# Mutations in a minibinder designed against the toxin RelE

The target is the addiction module toxin RelE from Bacteroidota.

Target sequence: MRKYSLNLSTHIPTSTKIDVFELCIDNESIFEGFYDEIISEGNKSVISDLVKAIKIVEDTANLQRRPSTKFRQLNVTKIKEKVYEAKCGIIRIYLFHEENLGRVIITGGKKDNQTKDIKSITKTITDYTNGKK

Starting binder sequence: MTDLLRRFLEAIERGPEAVHRFFSGREGGRYVPRGRLLIFSSEDLASAALARVAARHPEFRFEAEIFIVDDDDADGPPRVVYHLRGTRLNQ

Co-folded model of the target and the binder:
């Protein structure tokens, strides 16, 4: 049985206006797995895109506006949580807003996998919400 | 300052076991070597910090790849990113 938990993101300052967490399964951050994969691949252009995408999450957590080409709400049905995408180059970071808590980074992904990733994160949010009781 | 940079600075003060853990990730419940991206607001700050940590922990080999991230869509200065690995020499 999967155990979901939240940790404050190590990639976002703790001083942002909205707190930013990372979703964990069995105490391991899903996003950290993606982050490590990108770093280990060693492509500087993709790593730069990752750093930029993380900055978009930080800026919007400080209530700064970014263009919809960089940060947008996704139209996800069947769940009440607002789901967002931060995008730079081939890098996507998917997160949702949890009322009374802040934003939760679910995972990252690459452009070519986006349709599958959106289906997967929708299921993950549903499982997290149903299982936290 | 990012929480990862804060954790790096704290690990330096705690000692070599904390530094080793900071540069380790988890894979199937095991710690494995992992690089870290440390982001500084200037090259001067990054250089000074890395020189000091290398001097304080001579039992570690630090390898850094340095690059500048300049987001044309954002206001503010380019960010200095260190892809840093630290391994204990006498493991």
């Amino acid at each position: 049985m999967r155990k979901y938990s939240l940790n404050l993101s190590t990639h976002i300052p703790t001083s942002t206006k909205i707190d930013v967490f990372e979703l964990c399964i069995d105490n391991e951050s899903i996003f950290e797995g993606f982050y490590d994969e990108i770093i280990s691949e060693g492509n500087k252009s993709v790593i730069s895109d990752l750093v930029k995408a993380i900055k978009i999450v930080e800026d919007t957590a400080n209530l700064q506006r970014r263009p919809s080409t960089k940060f947008r709400q996704l139209n996800v049905t069947k769940i009440k949580e607002k789901v967002y995408e931060a995008k730079c180059g081939i890098i996507r970071i998917y997160l949702f807003h949890e009322e009374n808590l802040g934003r939760v980074i679910i995972t990252g992904g690459k452009k070519d996998n986006q349709t599958k990733d959106i289906k997967s994160i929708t299921k993950t949010i549903t499982d997290y919400t149903n299982g936290k009781k | 300052m990012t929480d990862l940079l804060r954790r790096f600075l704290e690990a330096i003060e705690r000692g070599p076991e904390a530094v080793h853990r900071f540069f380790s990730g988890r894979e199937g419940g095991r710690y494995v070597p992992r690089g870290r991206l440390l982001i500084f607001s200037s090259e001067d700050l990054a250089s000074a910090a890395l020189a000091r940590v290398a001097a304080r922990h001579p039992e570690f080999r630090f390898e850094a790849e340095i690059f500048i991230v300049d987001d044309d869509d954002a206001d503010g200065p380019p960010r200095v990113v260190y892809h840093l690995r630290g391994t204990r020499l006498n493991q």

All structures and binding outcomes described here are computed predictions, not measurements.

## 1. D3N and V69D

The D3N/V69D candidate is predicted to bind more weakly than the starting design, which is the reference until a candidate improves on it. In the reference, binder D3 forms a backbone hydrogen bond with target T10, and binder V69 sits against target S48, V51 and K52. The candidate cannot be placed reliably. Burying a carboxylate at position 69 is a plausible cost, although neither mutation is tested alone.

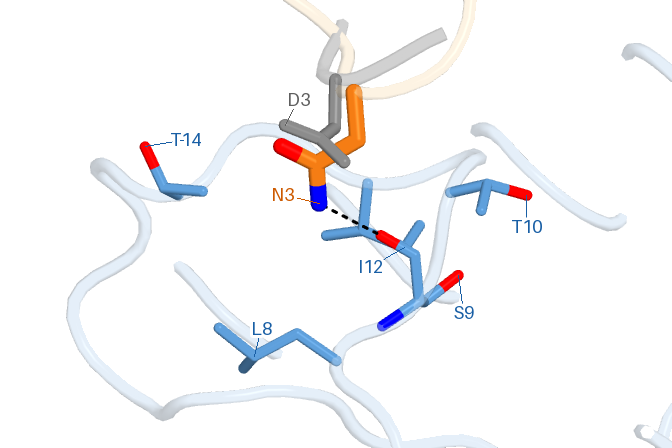
D3N near target L8, S9, T10, I12 and T14, with the old side chain gray, the new one orange and target residues blue. Here and below, any dashes link polar atoms that lie close in one sampled model; the text goes by what most predictions agree on, which may be fewer bonds.

## 2. L37I and E59A

L37I with E59A tends to worsen predicted binding. Binder L37, on strand 3, nestles against target Y35, I39 and I47, while binder loop residue E59 makes no lasting contact. No dependable binding mode emerges, but isoleucine branches closer to the backbone and may fit this hydrophobic patch less well.

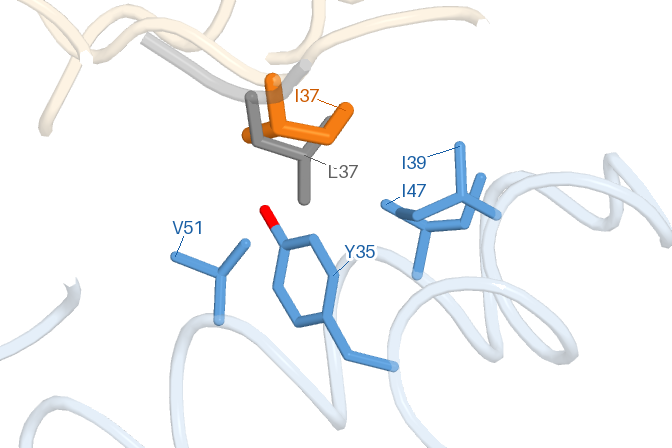
L37I beside target Y35, I39, I47 and V51.

## 3. R79E and H83W

The computed effect of R79E and H83W on binding is detrimental. On binder strand 5, R79 originally rests against target K55 and H83 against target I39. The new contacts are uncertain: glutamate might be repelled by nearby target E58, or tryptophan might be too bulky.

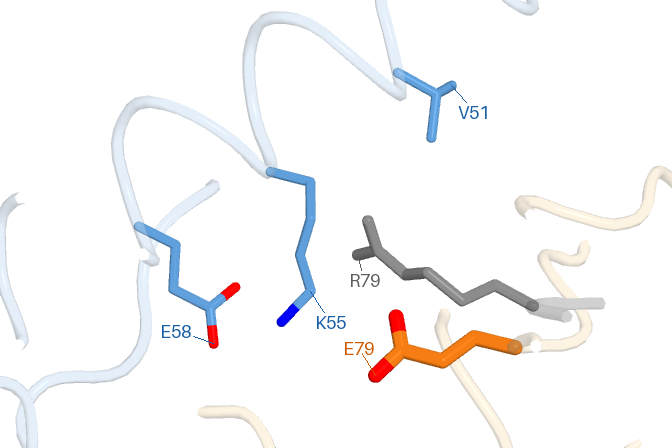
R79E beside target V51, K55 and E58.

## 4. R7L and I39Q

Together, R7L and I39Q push predicted binding downward. Binder R7, in helix 1, contacts target T10, and binder I39, on strand 3, grazes target V51. The modelled complex is unreliable, though polar glutamine may be a poor neighbor for that valine.

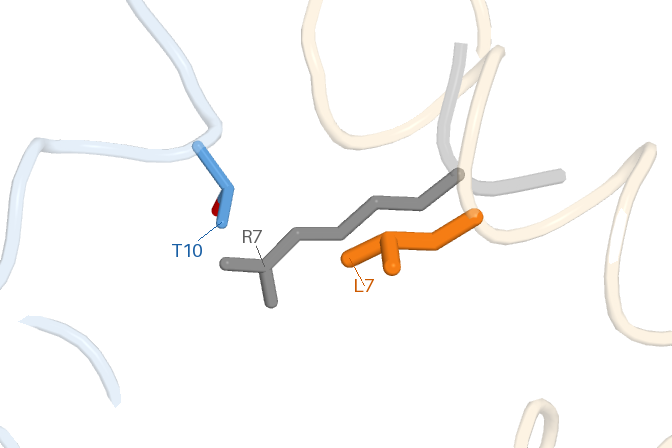
R7L beside target T10.

## 5. D73A and R79E

The D73A/R79E candidate is expected to bind far more weakly. Alanine cannot keep the salt bridge from binder loop residue D73 to target K70, and R79E again reverses a charge beside target K55. Poorer charge matching is a likely cause, but no trustworthy arrangement confirms it.

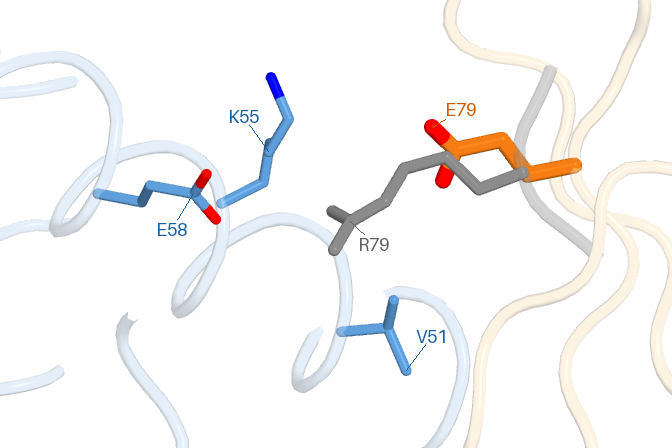
R79E with target V51, K55 and E58.

## 6. R26P and R34M

R26P with R34M tends to weaken modelled binding. Binder R26, on strand 1, pairs with target E28, and binder loop residue R34 with target D36. The candidate's placement is unclear, but neither replacement can form a salt bridge, and proline may distort the strand.

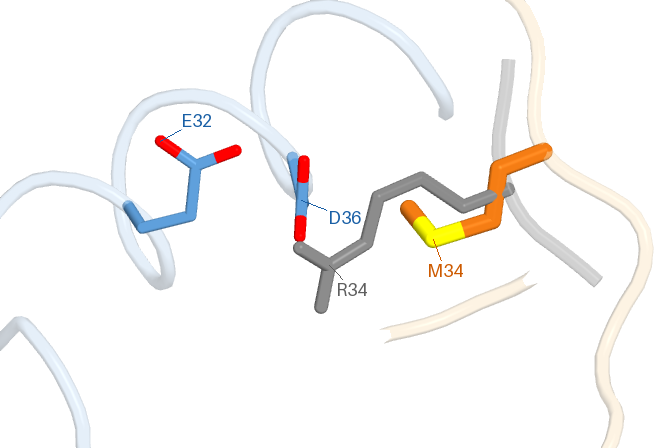
R34M near target E32 and D36.

## 7. L37A and I68P

The predicted effect of L37A and I68P is strongly detrimental. Alanine is probably too short to cover target Y35, I39 and I47 as leucine does. Binder I68 has no stable target contact, but proline there removes a backbone hydrogen-bond donor and could disrupt strand 4. The bound geometry is unresolved.

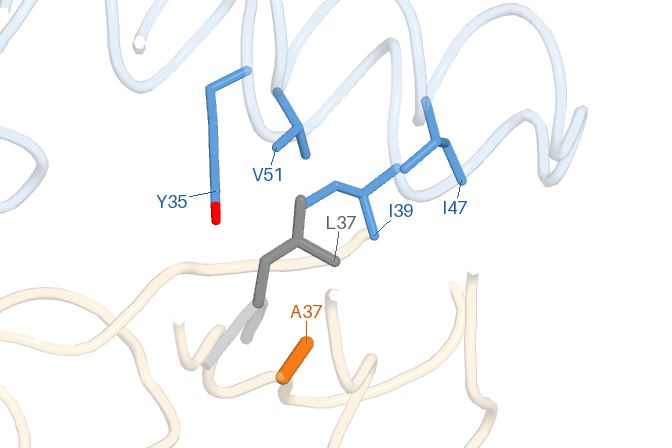
L37A overlaid on the earlier design's pose, with target Y35, I39, I47 and V51.

## 8. L37P and R79G

L37P and R79G push computed binding sharply downward. They replace the leucine on the target's hydrophobic patch and the arginine against target K55, and no credible complex results. Proline and glycine both tend to destabilize strands, so the fold may also suffer.

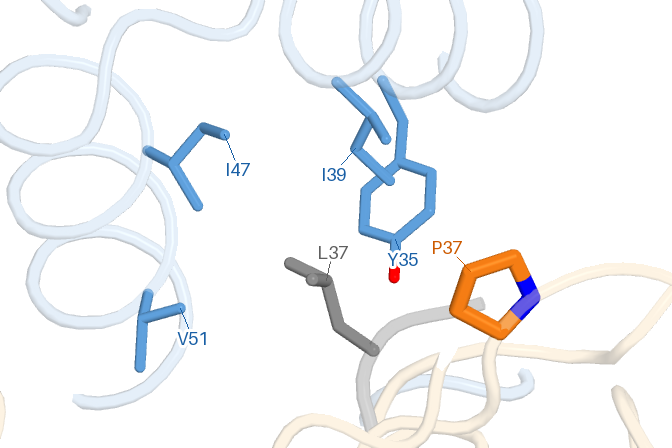
L37P overlaid on the earlier design's pose, with target Y35, I39, I47 and V51.

## 9. G25R and D75P

All told, the G25R/D75P candidate is predicted to bind more strongly and becomes the reference. Neither original residue engages the target consistently. Binder R25, on strand 1, now forms a salt bridge with target D36, while binder P75 lies against target D59 and Q64 and makes a backbone hydrogen bond to target K55. Binder D71 and D73 gain salt bridges to target K70 and R66, respectively. Proline may stiffen this loop favorably, but the two mutations' contributions cannot be separated.

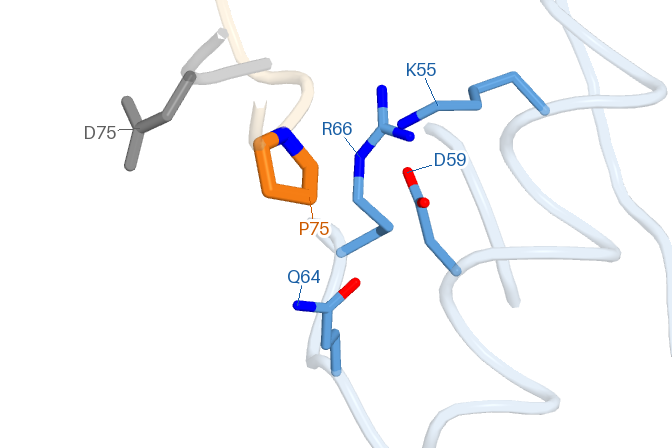
D75P among target K55, D59, Q64 and R66.

## 10. D3R

D3R tends to improve predicted binding and is carried forward. In binder helix 1, D3 touches only target T10. Arginine reaches target L8, T10 and T14, hydrogen-bonds to the backbone of target S9 and I12, and makes a main-chain bond with T10. Its length and multiple donors appear to suit this target loop's exposed carbonyls.

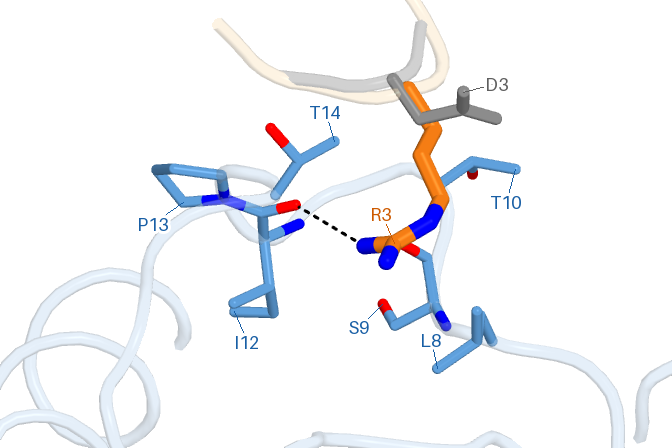
D3R beside target L8, S9, T10, I12, P13 and T14.

## 11. T2L and A74D

The modelled effect of T2L and A74D on binding is unfavorable. Binder loop position 2 shifts from target H11 to I12 and P13. Binder position 74, previously in marginal contact, gains a salt bridge to target K55 but brings its negative charge close to target D59. Binder R3 and P75 each lose a backbone hydrogen bond, and these costs may outweigh the new bridge.

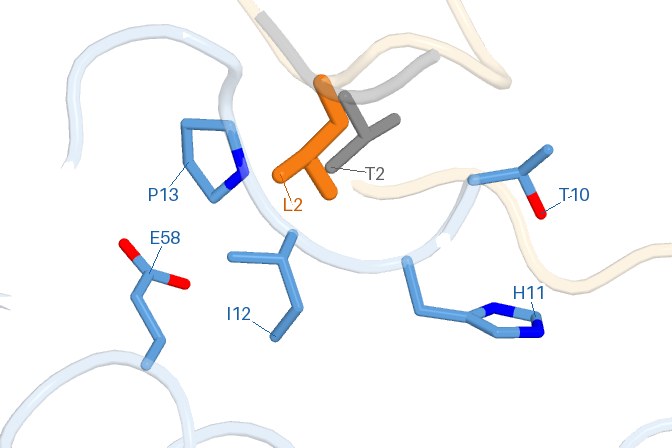
T2L near target T10, H11, I12, P13 and E58.

## 12. R25L

R25L drives predicted binding steeply downward. Binder R25 rests against target D36 in the reference, whereas leucine finds no regular partner. Some contacts form elsewhere, but binder T2 loses target H11 and binder R3 its main-chain bond to target T10. A long, positive side chain seems better suited near the target's aspartate.

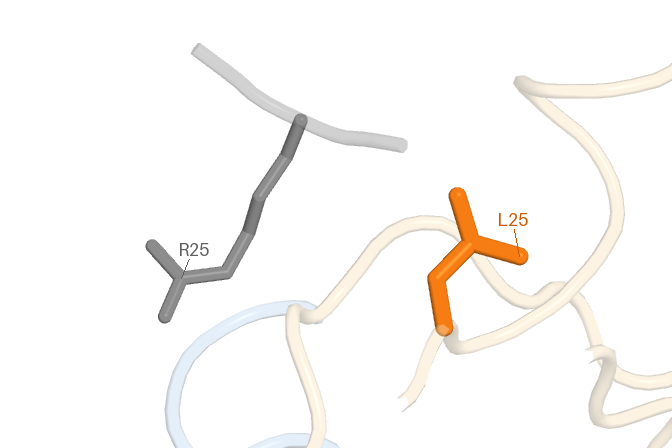
R25L with the old binder overlaid on the new pose and no target residue close enough to draw.

## 13. V81S

The V81S candidate is expected to bind more weakly. Binder V81, on strand 5, makes a hydrophobic contact with target V51, which the smaller, polar serine only brushes. This probably accounts for the decline, although binder R3 also loses its hydrogen bonds to the target.

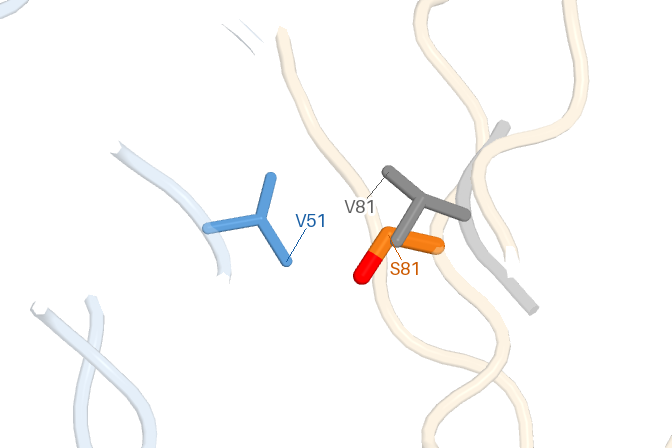
V81S beside target V51.

## 14. L4F and R25M

L4F with R25M worsens computed binding greatly. In binder helix 1, phenylalanine loses leucine's backbone hydrogen bond and most of its contact with target T10, perhaps through bulk. Binder M25 still touches target D36 but offers no complementary charge. Either mutation could be responsible.

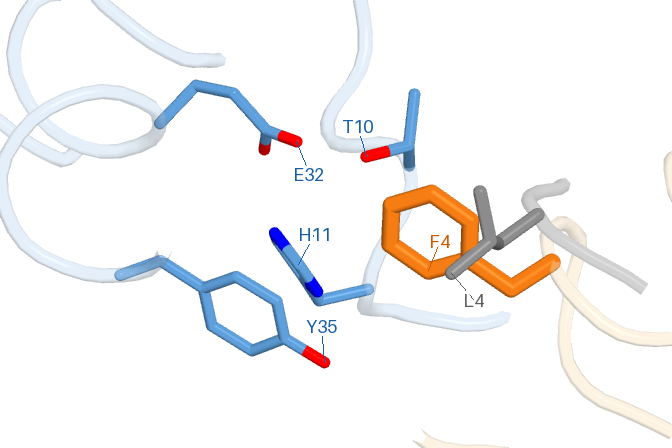
L4F near target T10, H11, E32 and Y35.

## 15. R3S and G35V

The predicted effect of R3S and G35V is detrimental. Of arginine's network at binder position 3, serine keeps only a contact with target T10, and binder T2 and L4 lose their contacts too. Binder loop position 35 skims target I39 both before and after, which suggests, without isolating it, a cost from R3S.

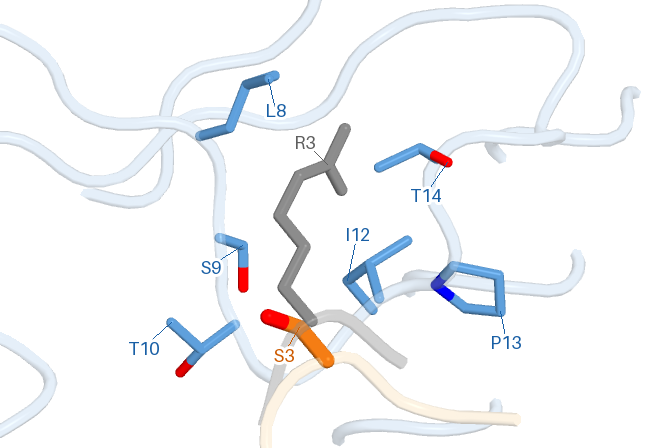
R3S beside target L8, S9, T10, I12, P13 and T14.

## 16. R14A and Y82L

R14A and Y82L push predicted binding sharply upward, and both enter the reference. Neither binder position, in helix 1 and strand 5 respectively, holds a target contact before or after. Binder L37 regains a backbone hydrogen bond to target Y35, while binder F67 loses contact with target I47. These changes do not explain so large a gain; an effect on the binder's own fold is possible.

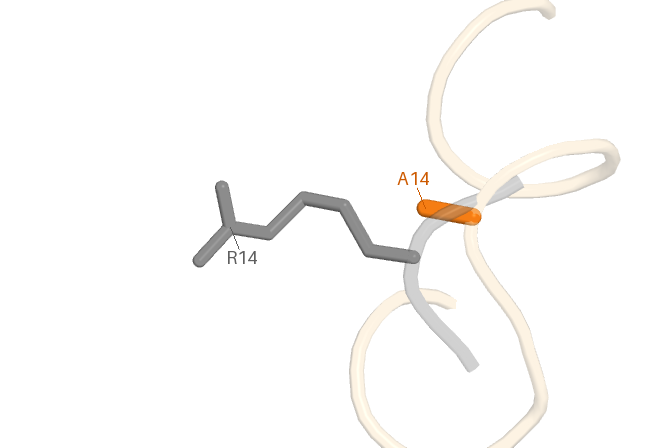
R14A, with no target residue close enough to draw.

## 17. L37V and R52A

The L37V/R52A candidate is predicted to bind more weakly. Binder V37 keeps leucine's contact with target I39 but loses target Y35 and I47, and binder R79 loses its salt bridge to target E58. Binder position 52, in helix 3, has no persistent target contact in either form, so valine's shorter reach is the likelier cause.

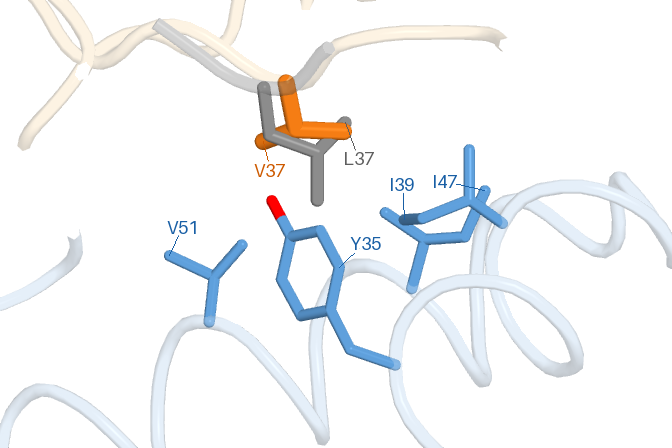
L37V beside target Y35, I39, I47 and V51.

## The resulting design

Candidate 16 ranks highest, carrying D3R, R14A, G25R, D75P and Y82L. It is predicted to bind far better than the starting design, and its interface is modelled with confidence.

Final binder sequence: MTRLLRRFLEAIEAGPEAVHRFFSRREGGRYVPRGRLLIFSSEDLASAALARVAARHPEFRFEAEIFIVDDDDAPGPPRVVLHLRGTRLNQ

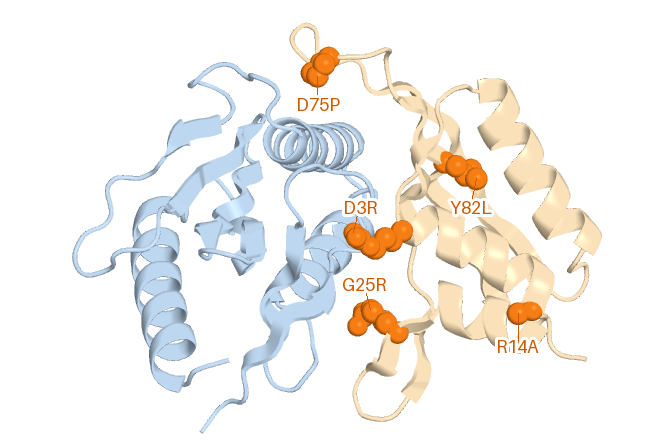
The final complex, with the target pale blue, the binder pale orange and side chains that differ from the start as orange spheres.

## What the predictions favor

The predictions favor a hydrophobic center, with binder L37 against target Y35, I39 and I47, and binder V69 and V81 against target V51. At the target loop around T10, they favor arginine at binder position 3 for its reach and hydrogen bonds, flanked by T2 and L4.

Complementary charges surround the center: binder R34 faces target E32 and D36, binder E65 target K44, and binder R79 target E58. Binder D71 and D73, in the loop containing P75, pair with target R66 and K70. Arginine is also preferred at binder position 25, although its contact with target D36 does not persist in the final model.

The predictions disfavor leucine at binder position 25 and serine at 81. With less certainty, because the mutations come in pairs, they also argue against shorter or beta-branched residues at binder position 37, a charge at 69, extra bulk at 4 or 83, removal of salt bridges, and proline within strands.